# Single-residue edits to a minibinder against RidA

The target is the enamine deaminase RidA from Hyphomicrobiales.

Target sequence: MMLERLNPASAPQPASAYSQAVAHSAGARRLVLSGQIGMTPGGEIVEGLEAQISQAFANFMAIVNAAGLGPEHVVKIVVYMVAGGDVAAYRRIRDKVFGAYPPASTYVVVAGLADPRFLFEVEGEAVG

Starting binder sequence: RRELDVELIDAAGDSSDGEVADEFTAPNGRLVVFFFAADSAGRRHFAVVHVDPERIERSSVSLLLDGRRFVVDSVSDDRVRLRAR

Structure prediction before any mutation:
Amino acid sequence: MMLERLNPASAPQPASAYSQAVAHSAGARRLVLSGQIGMTPGGEIVEGLEAQISQAFANFMAIVNAAGLGPEHVVKIVVYMVAGGDVAAYRRIRDKVFGAYPPASTYVVVAGLADPRFLFEVEGEAVG
Amino acid sequence: RRELDVELIDAAGDSSDGEVADEFTAPNGRLVVFFFAADSAGRRHFAVVHVDPERIERSSVSLLLDGRRFVVDSVSDDRVRLRAR
Repeated sequence: MMLERLNPASAPQPASAYSQAVAHSAGARRLVLSGQIGMTPGGEIVEGLEAQISQAFANFMAIVNAAGLGPEHVVKIVVYMVAGGDVAAYRRIRDKVFGAYPPASTYVVVAGLADPRFLFEVEGEAVG
Repeated sequence: RRELDVELIDAAGDSSDGEVADEFTAPNGRLVVFFFAADSAGRRHFAVVHVDPERIERSSVSLLLDGRRFVVDSVSDDRVRLRAR
């Protein structure tokens, strides 16, 4: 299934590598993901923001792949960055994950996550 | 500048290459490698390895391919070898 990515001239152009909207056909199977943090499958919270972003996206994509899908099927991500975090590091890692398939995206700076050791969380959805 | 390679040894002993997307050293001194690996159907899986420089058996690998987990088998200046378990 191919998603339709929209960046109309009548709205602002994206500030980085994301899409203003992503559309898909009715009746597509929808995968809705729980938020992913910088925790390994063995339960270790990895140290450092870049390590946590990397692990969170690895976890996110492991779930997408378990559904038989890939980065081209991701419709939307929502990112929670603890204050003081490095948005450039997030954007660099996000761009490696998605490449030519920029999802719709929300980025929010938060005071904290469920555990003070968590520096980064990503949730989202895919279709296909 | 020399690039780091990721090698994957599957359950049959066959070698394939991971596609490295990024690498860096974390605050705890671990080498973190961010890469893609293909499963038997050709689908790319995004994965991360956290290499413990003192004790490679304490390293973690977030890869599941074709039902198999991977561990760090060896590390050199230009290669991280992962092996299916």

All structures and outcomes described here are computational predictions, and none has been measured.

## 1. Binder Glu3 to arginine

The first variant has arginine in place of Glu3, a loop residue with no steady target contact. Carrying this edit, the modelled complex appears more stable than that of the starting design.

Arg3 makes no steady contact either. Elsewhere, binder Phe34 takes over from Val48 in packing against target Ala58, binder Arg44 gains a backbone hydrogen bond to target Asn65, and binder Asp22 comes near the like-charged target Glu50. The benefit may be indirect, as these mixed changes do not clearly explain it. This variant becomes the baseline.

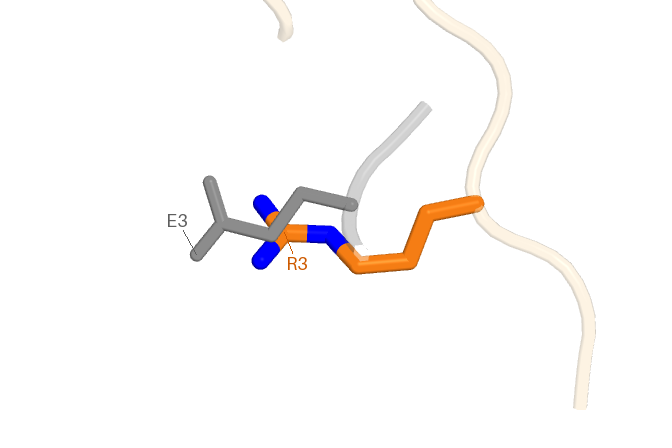
Arginine (orange) in place of Glu3 (gray), with the old binder laid onto the new pose; target residues, blue in the close-ups, are too distant to be drawn here. The close-ups each come from a single predicted structure, whose polar contacts are dashed; only those that persist from model to model count as bonds in the text.

## 2. Binder Leu64 to glutamate

This variant puts glutamate in place of Leu64, which lies on strand 6 and has no steady target contact. With the glutamate present, predicted binding stays level. Glu64 also fails to engage the target, which probably explains why the charge is tolerated. The baseline keeps leucine.

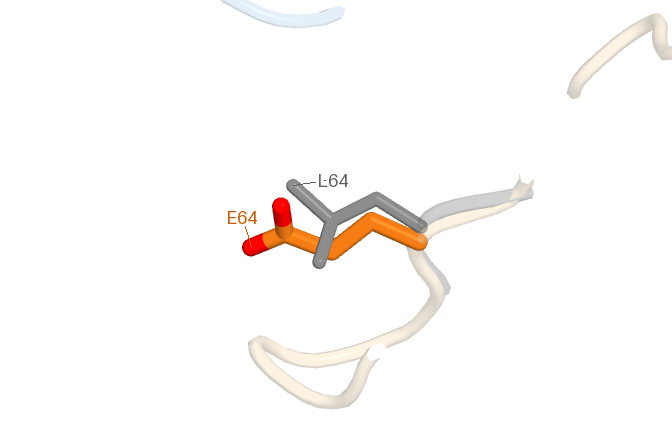
Glutamate in place of Leu64, with no target residue near enough to draw.

## 3. Binder Arg44 to alanine

Alanine goes in place of Arg44, a strand 5 residue with a backbone hydrogen bond to target Asn65. All told, the alanine variant is predicted to bind the target more weakly. Ala44 keeps that bond, so the contacts do not explain the loss. Arg44 is retained.

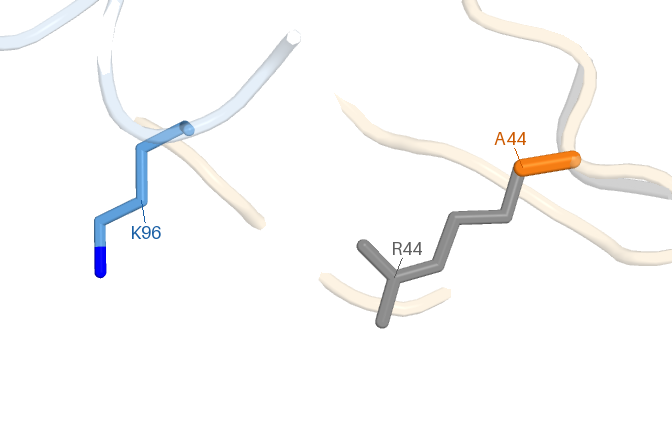
Alanine in place of Arg44, shown with target Lys96.

## 4. Binder His50 to threonine

The edit is threonine in place of His50 on strand 5. The histidine rests against Val46 in a target loop and hydrogen-bonds to Gln55 on a target helix. Carrying threonine, the modelled complex appears far less stable than the baseline.

The variant cannot be placed reliably on the target, so its contacts are unknown. Threonine is polar, but may be too short to reach both partners of the histidine ring. His50 stays.

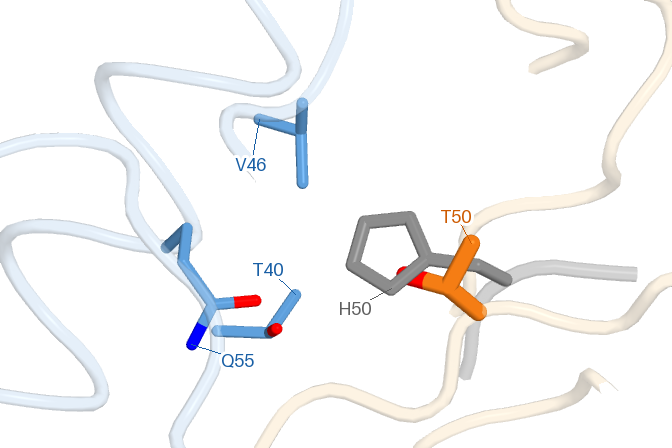
Threonine in place of His50, with target Thr40, Val46 and Gln55.

## 5. Binder Arg43 to histidine

Histidine is introduced in place of Arg43 on strand 5. The arginine lies along target Gly68, Leu69 and Gly70 and hydrogen-bonds to the Gly68 backbone. With histidine in place, predicted binding falls.

His43 has no lasting target contact, probably because it lacks arginine's reach. The like-charge approach of binder Asp22 to target Glu50 also disappears, evidently without making up the loss. The baseline keeps Arg43.

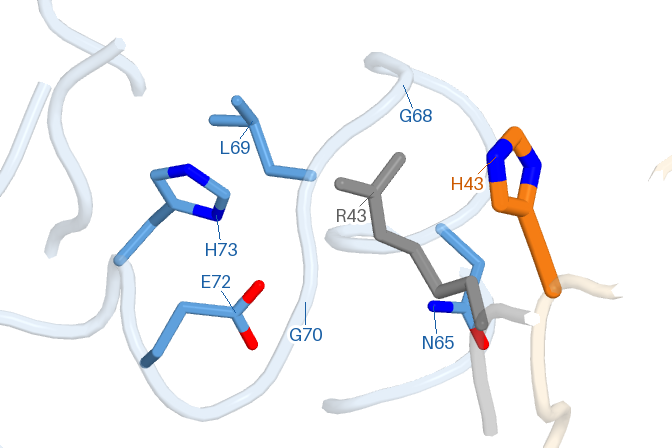
Histidine in place of Arg43, with target residues including Gly68, Leu69 and Gly70.

## 6. Binder His45 to glutamine

This variant has glutamine in place of His45, a strand 5 residue that packs against target Asn65 and hydrogen-bonds to it. Overall, the glutamine variant is expected to bind about as well as the baseline.

Gln45 keeps the packing without the hydrogen bond, and binder Arg44 loses its backbone bond to Asn65 too. Those bonds therefore seem to contribute little. The edit is not carried forward.

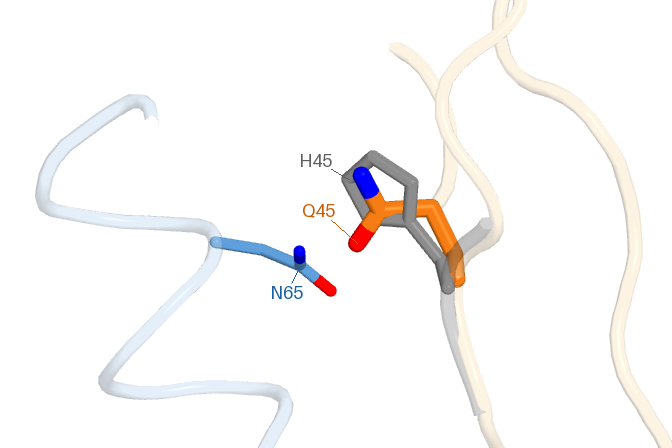
Glutamine in place of His45, beside target Asn65.

## 7. Binder Arg30 to aspartate

Aspartate goes in place of Arg30, which extends from strand 4 to form a salt bridge with Glu44 in a target loop. With the charge reversed, computed binding falls. Asp30 holds no steady contact, and loss of the salt bridge is the likely cause. Arg30 is retained.

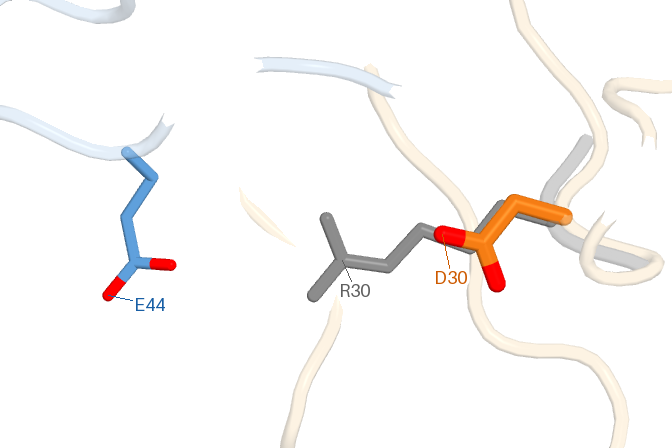
Aspartate in place of Arg30, shown with target Glu44.

## 8. Binder Pro27 to asparagine

The edit puts asparagine in place of Pro27, a loop residue resting against target Gly48. Carrying asparagine, the predicted complex appears much less stable than the baseline.

Asn27 only grazes target Glu47. Glycine leaves its backbone exposed, so the proline ring may fit closely there while also stiffening the binder loop. A flexible polar residue would serve neither role well. Pro27 stays.

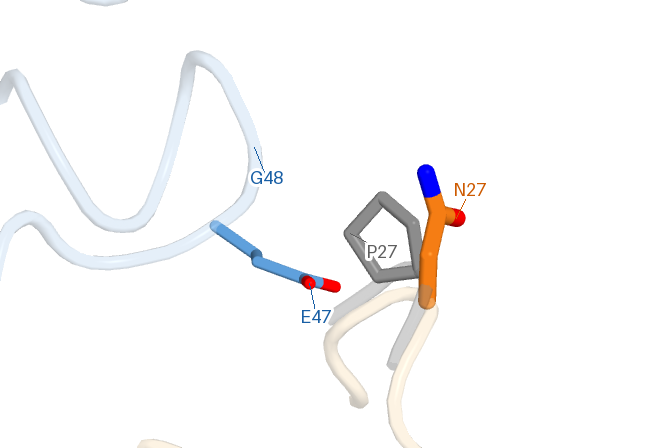
Asparagine in place of Pro27, with target Glu47 and Gly48.

## 9. Binder Glu57 to aspartate

This variant has aspartate in place of Glu57, a loop residue without a steady target partner. All told, it is predicted to bind no differently. Asp57 keeps the charge and likewise has no partner, so the shortening probably matters little. The baseline is unchanged.

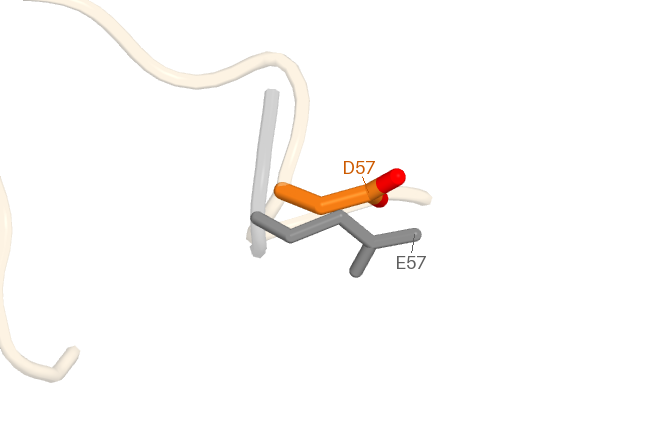
Aspartate in place of Glu57, with no target residue in drawing range.

## 10. Binder Arg30 to alanine

Alanine is tried in place of Arg30, the strand 4 salt-bridge partner of target Glu44. With alanine in place, predicted binding falls sharply.

Ala30 makes no steady contact. Both replacements at this position remove the bridge, which suggests that the missing attraction is the main cost. The contacts do not explain why neutral alanine fares worse than acidic aspartate. Arg30 again stays.

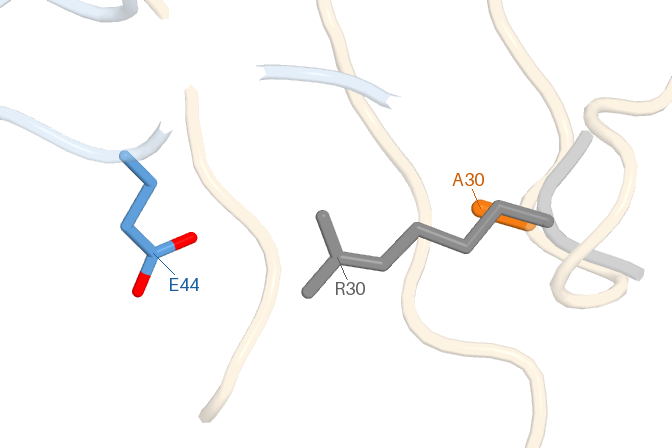
Alanine in place of Arg30, shown with target Glu44.

## 11. Binder His50 to phenylalanine

Phenylalanine goes in place of His50, the strand 5 residue that touches target Val46 and hydrogen-bonds to Gln55. Carrying this edit, the modelled complex appears far less stable than the baseline.

Phe50 packs against target Val46 and Ala51 but makes no hydrogen bond, and binder Phe34 loses contact with target Ala58. Neither a nonpolar ring nor the short, polar threonine substitutes for histidine, so the position probably needs both reach and a hydrogen-bonding group. His50 is retained.

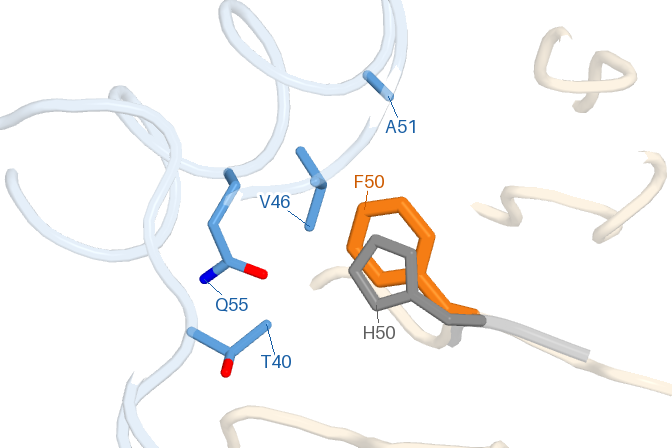
Phenylalanine in place of His50, with target Thr40, Val46, Ala51 and Gln55.

## 12. Binder Val32 to lysine

The edit is lysine in place of Val32, a strand 4 residue in contact with Ala51 on a target helix. Overall, the lysine variant is predicted to bind much more weakly.

No dependable bound arrangement emerges from which to read contacts. A plausible cause is that a long, charged side chain fits poorly where a small hydrophobic one meets the helix. The baseline keeps Val32.

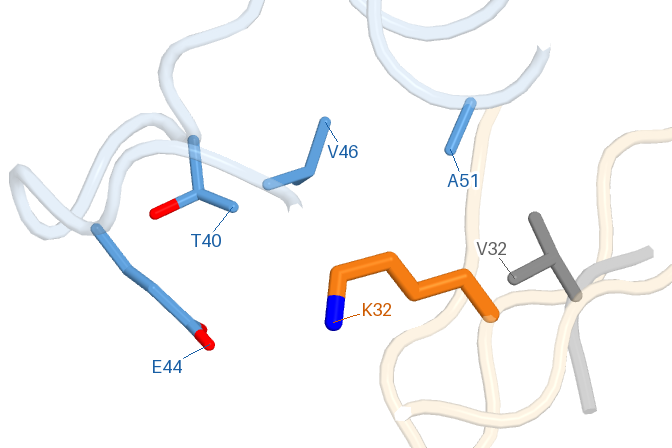
Lysine in place of Val32, with target Thr40, Glu44, Val46 and Ala51.

## 13. Binder Asp22 to glutamate

This variant has glutamate in place of Asp22 on strand 3. The aspartate forms a salt bridge with target Arg92 and sits near the acidic target Glu50. With glutamate in place, computed binding stays level.

Glu22 packs against target Arg92 and Ile93 and forms salt bridges with Arg92 and Lys96, while binder Ala21 gains a backbone hydrogen bond to Lys96. The cost of desolvating and ordering flexible charged groups may offset these additions. Asp22 remains.

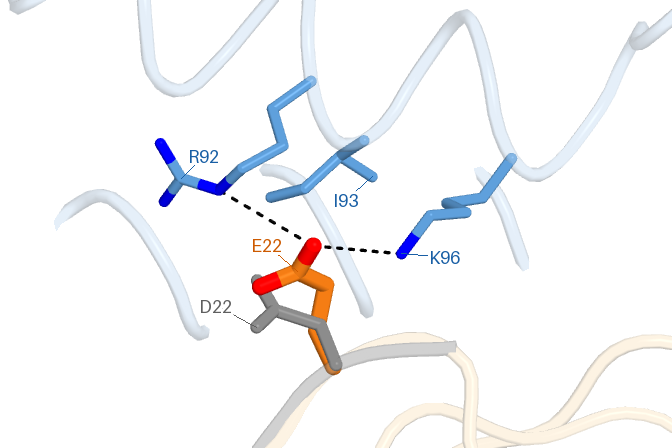
Glutamate in place of Asp22, with target Arg92, Ile93 and Lys96.

## 14. Binder Phe34 to tyrosine

Tyrosine is introduced in place of Phe34, which projects from strand 4 onto the target's helical residues Ser54, Ala58, Ile93 and Val97. Carrying tyrosine, the modelled complex appears about as stable as the baseline.

Tyr34 contacts target Ile93 and Lys96. Binder Phe36 also reaches Lys96, and binder Phe46 gains target Phe57 and Ala58. Meanwhile, binder Asp22 loses both its bridge to target Arg92 and its proximity to Glu50, and binder Arg44 loses its backbone bond to target Asn65. Gains and losses may cancel, and the edit is not kept.

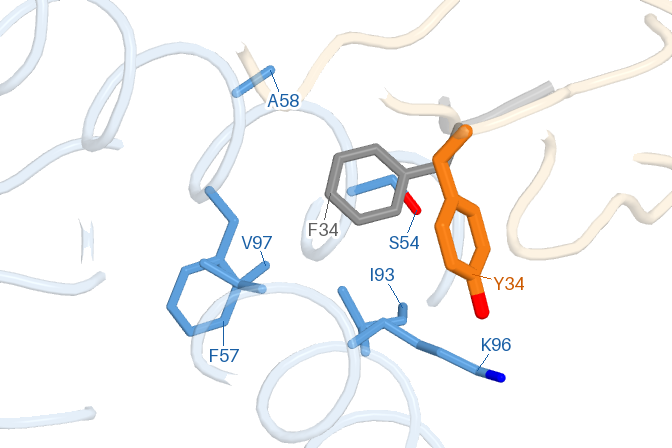
Tyrosine in place of Phe34, with target residues including Ile93, Lys96 and Val97.

## 15. Binder Phe34 to leucine

Leucine is introduced in place of Phe34, whose ring contacts target Ser54, Ala58, Ile93 and Val97. All told, the leucine variant is predicted to bind the target more strongly.

Leu34 retains the contacts with Ser54 and Ile93. Binder Phe46 gains target Phe57 and Ala58, and binder Ala21 forms a backbone hydrogen bond to target Lys96. Binder Asp22 no longer approaches target Glu50, and binder Arg44 loses its bond to target Asn65.

A smaller hydrophobic residue may let the sheet settle better against the helices. The added Phe46 contacts cannot be the whole explanation, since the tyrosine variant has them too. This variant, with Arg3 and Leu34, becomes the baseline.

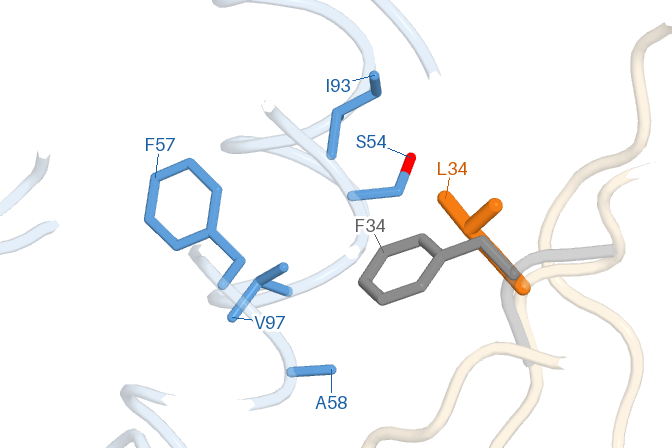
Leucine in place of Phe34, with target Ser54, Phe57, Ala58, Ile93 and Val97.

## 16. Binder Phe70 to tyrosine

The edit puts tyrosine in place of Phe70, a strand 7 residue with no steady target contact. With the hydroxyl added, predicted binding stays level. Tyr70 is also off the interface, the likely reason for its small effect, although binder Arg43 picks up contact with target Gly68. Phe70 stays.

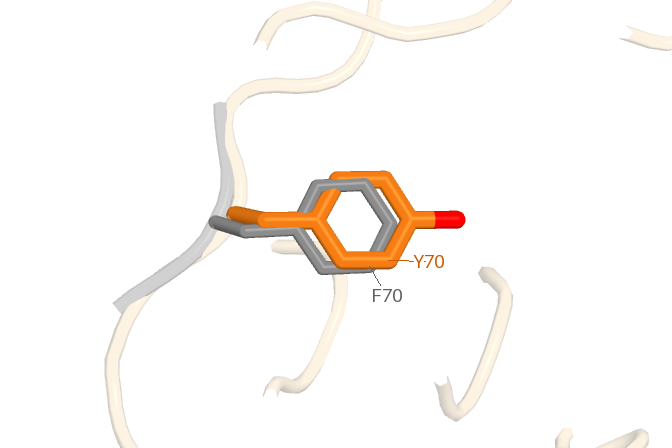
Tyrosine in place of Phe70, with no target residue close enough to show.

## 17. Binder Asp17 to proline

Proline goes in place of Asp17, which sits on strand 2 without a steady target partner. Carrying proline, the computed complex appears as stable as the baseline. Pro17 does not engage the target either. Proline often disrupts strands, but this site seems to tolerate it. The baseline is unchanged.

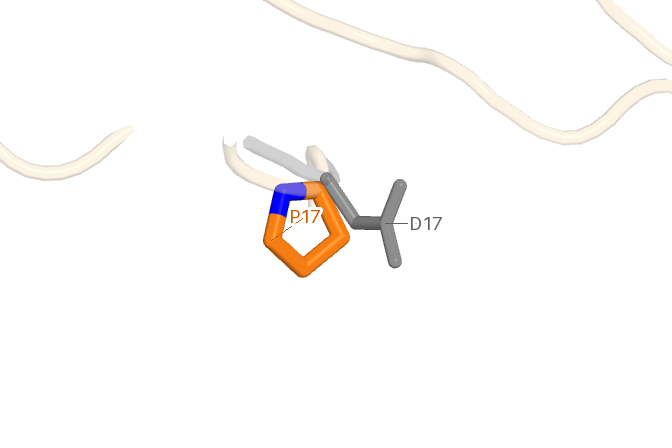
Proline in place of Asp17, with no target residue near enough to draw.

## 18. Binder Phe46 to tryptophan

This variant has tryptophan in place of Phe46, a strand 5 residue covering the hydrophobic target patch of Phe57, Ala58, Met61 and Val97. Overall, the tryptophan variant is expected to bind more weakly.

Trp46 keeps most of those partners but exchanges Phe57 for target Lys96. Binder Val48 loses target Ser54, and binder Ser62 loses its packing against target Pro41, suggesting that the larger ring lifts nearby parts of the binder away. Phe46 is retained.

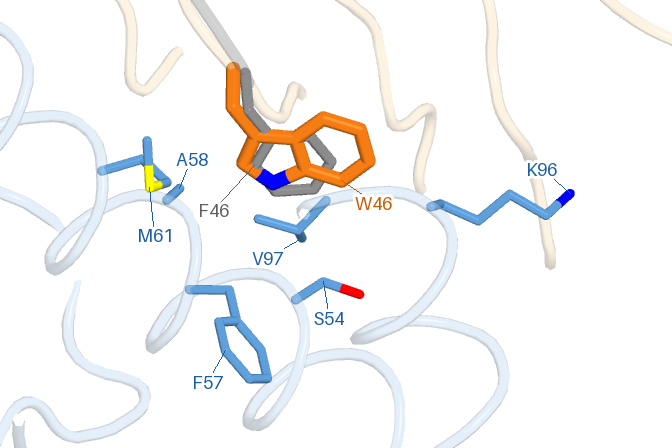
Tryptophan in place of Phe46, with target residues including Phe57, Ala58, Met61, Lys96 and Val97.

## 19. Binder Val48 to tyrosine

The edit is tyrosine in place of Val48, which lies on strand 5 against target Ser54 and Ala58. With tyrosine in place, predicted binding falls steeply.

The variant's position on the target is too uncertain to assign contacts. Valine faces small residues where the helix probably comes close to the sheet, leaving little room for an aromatic ring. Val48 stays.

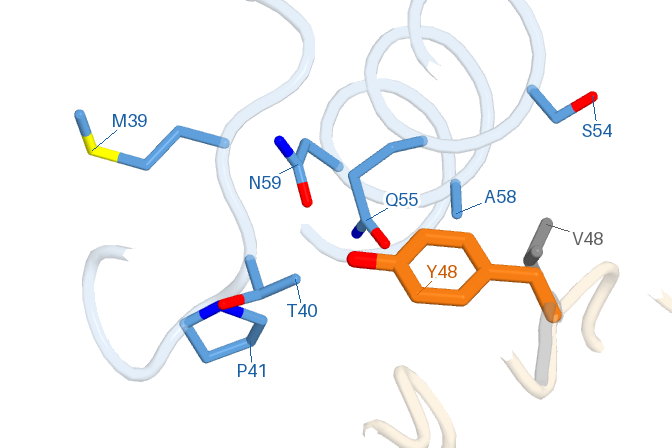
Tyrosine in place of Val48, laid onto the earlier design's pose, with target residues including Ser54, Gln55 and Ala58.

## The resulting design and what the predictions favor

The best design has arginine in place of Glu3 and leucine in place of Phe34. It is predicted to bind far better than the starting design, and its interface is modelled with confidence.

Final binder sequence: RRRLDVELIDAAGDSSDGEVADEFTAPNGRLVVLFFAADSAGRRHFAVVHVDPERIERSSVSLLLDGRRFVVDSVSDDRVRLRAR

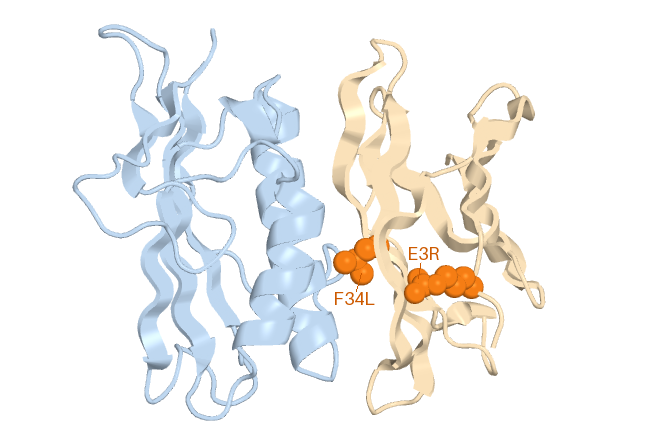
The whole final complex, with the target pale blue, the binder pale orange and the side chains that differ from the start as orange spheres.

The predictions favor a sheet that presents well-sized hydrophobic side chains to the target's helices. On the binder, this means leucine at 34 against target Ser54 and Ile93, phenylalanine at 46 over the patch around target Met61, and compact valines at 32 and 48. Binder Phe24 also contacts target Glu50 and Ala51, though no variant tests it.

Along the target's loop, the preferred binder residues are proline at 27 against Gly48, arginine at 30 to pair with Glu44, and histidine at 50 to touch Val46 while hydrogen-bonding to the helical Gln55. The binder's arginines at 3, 43 and 44 are also favored over the alternatives tried, although none holds a steady contact in the final model. Positions 22 and 45 tolerate similar polar residues, but extra salt bridging at 22 brings no predicted gain.

The predictions argue against adding bulk at 46 or 48, placing a long charged side chain at 32, and giving up the proline at 27, the salt bridge at 30 or the hydrogen-bonding ring at 50.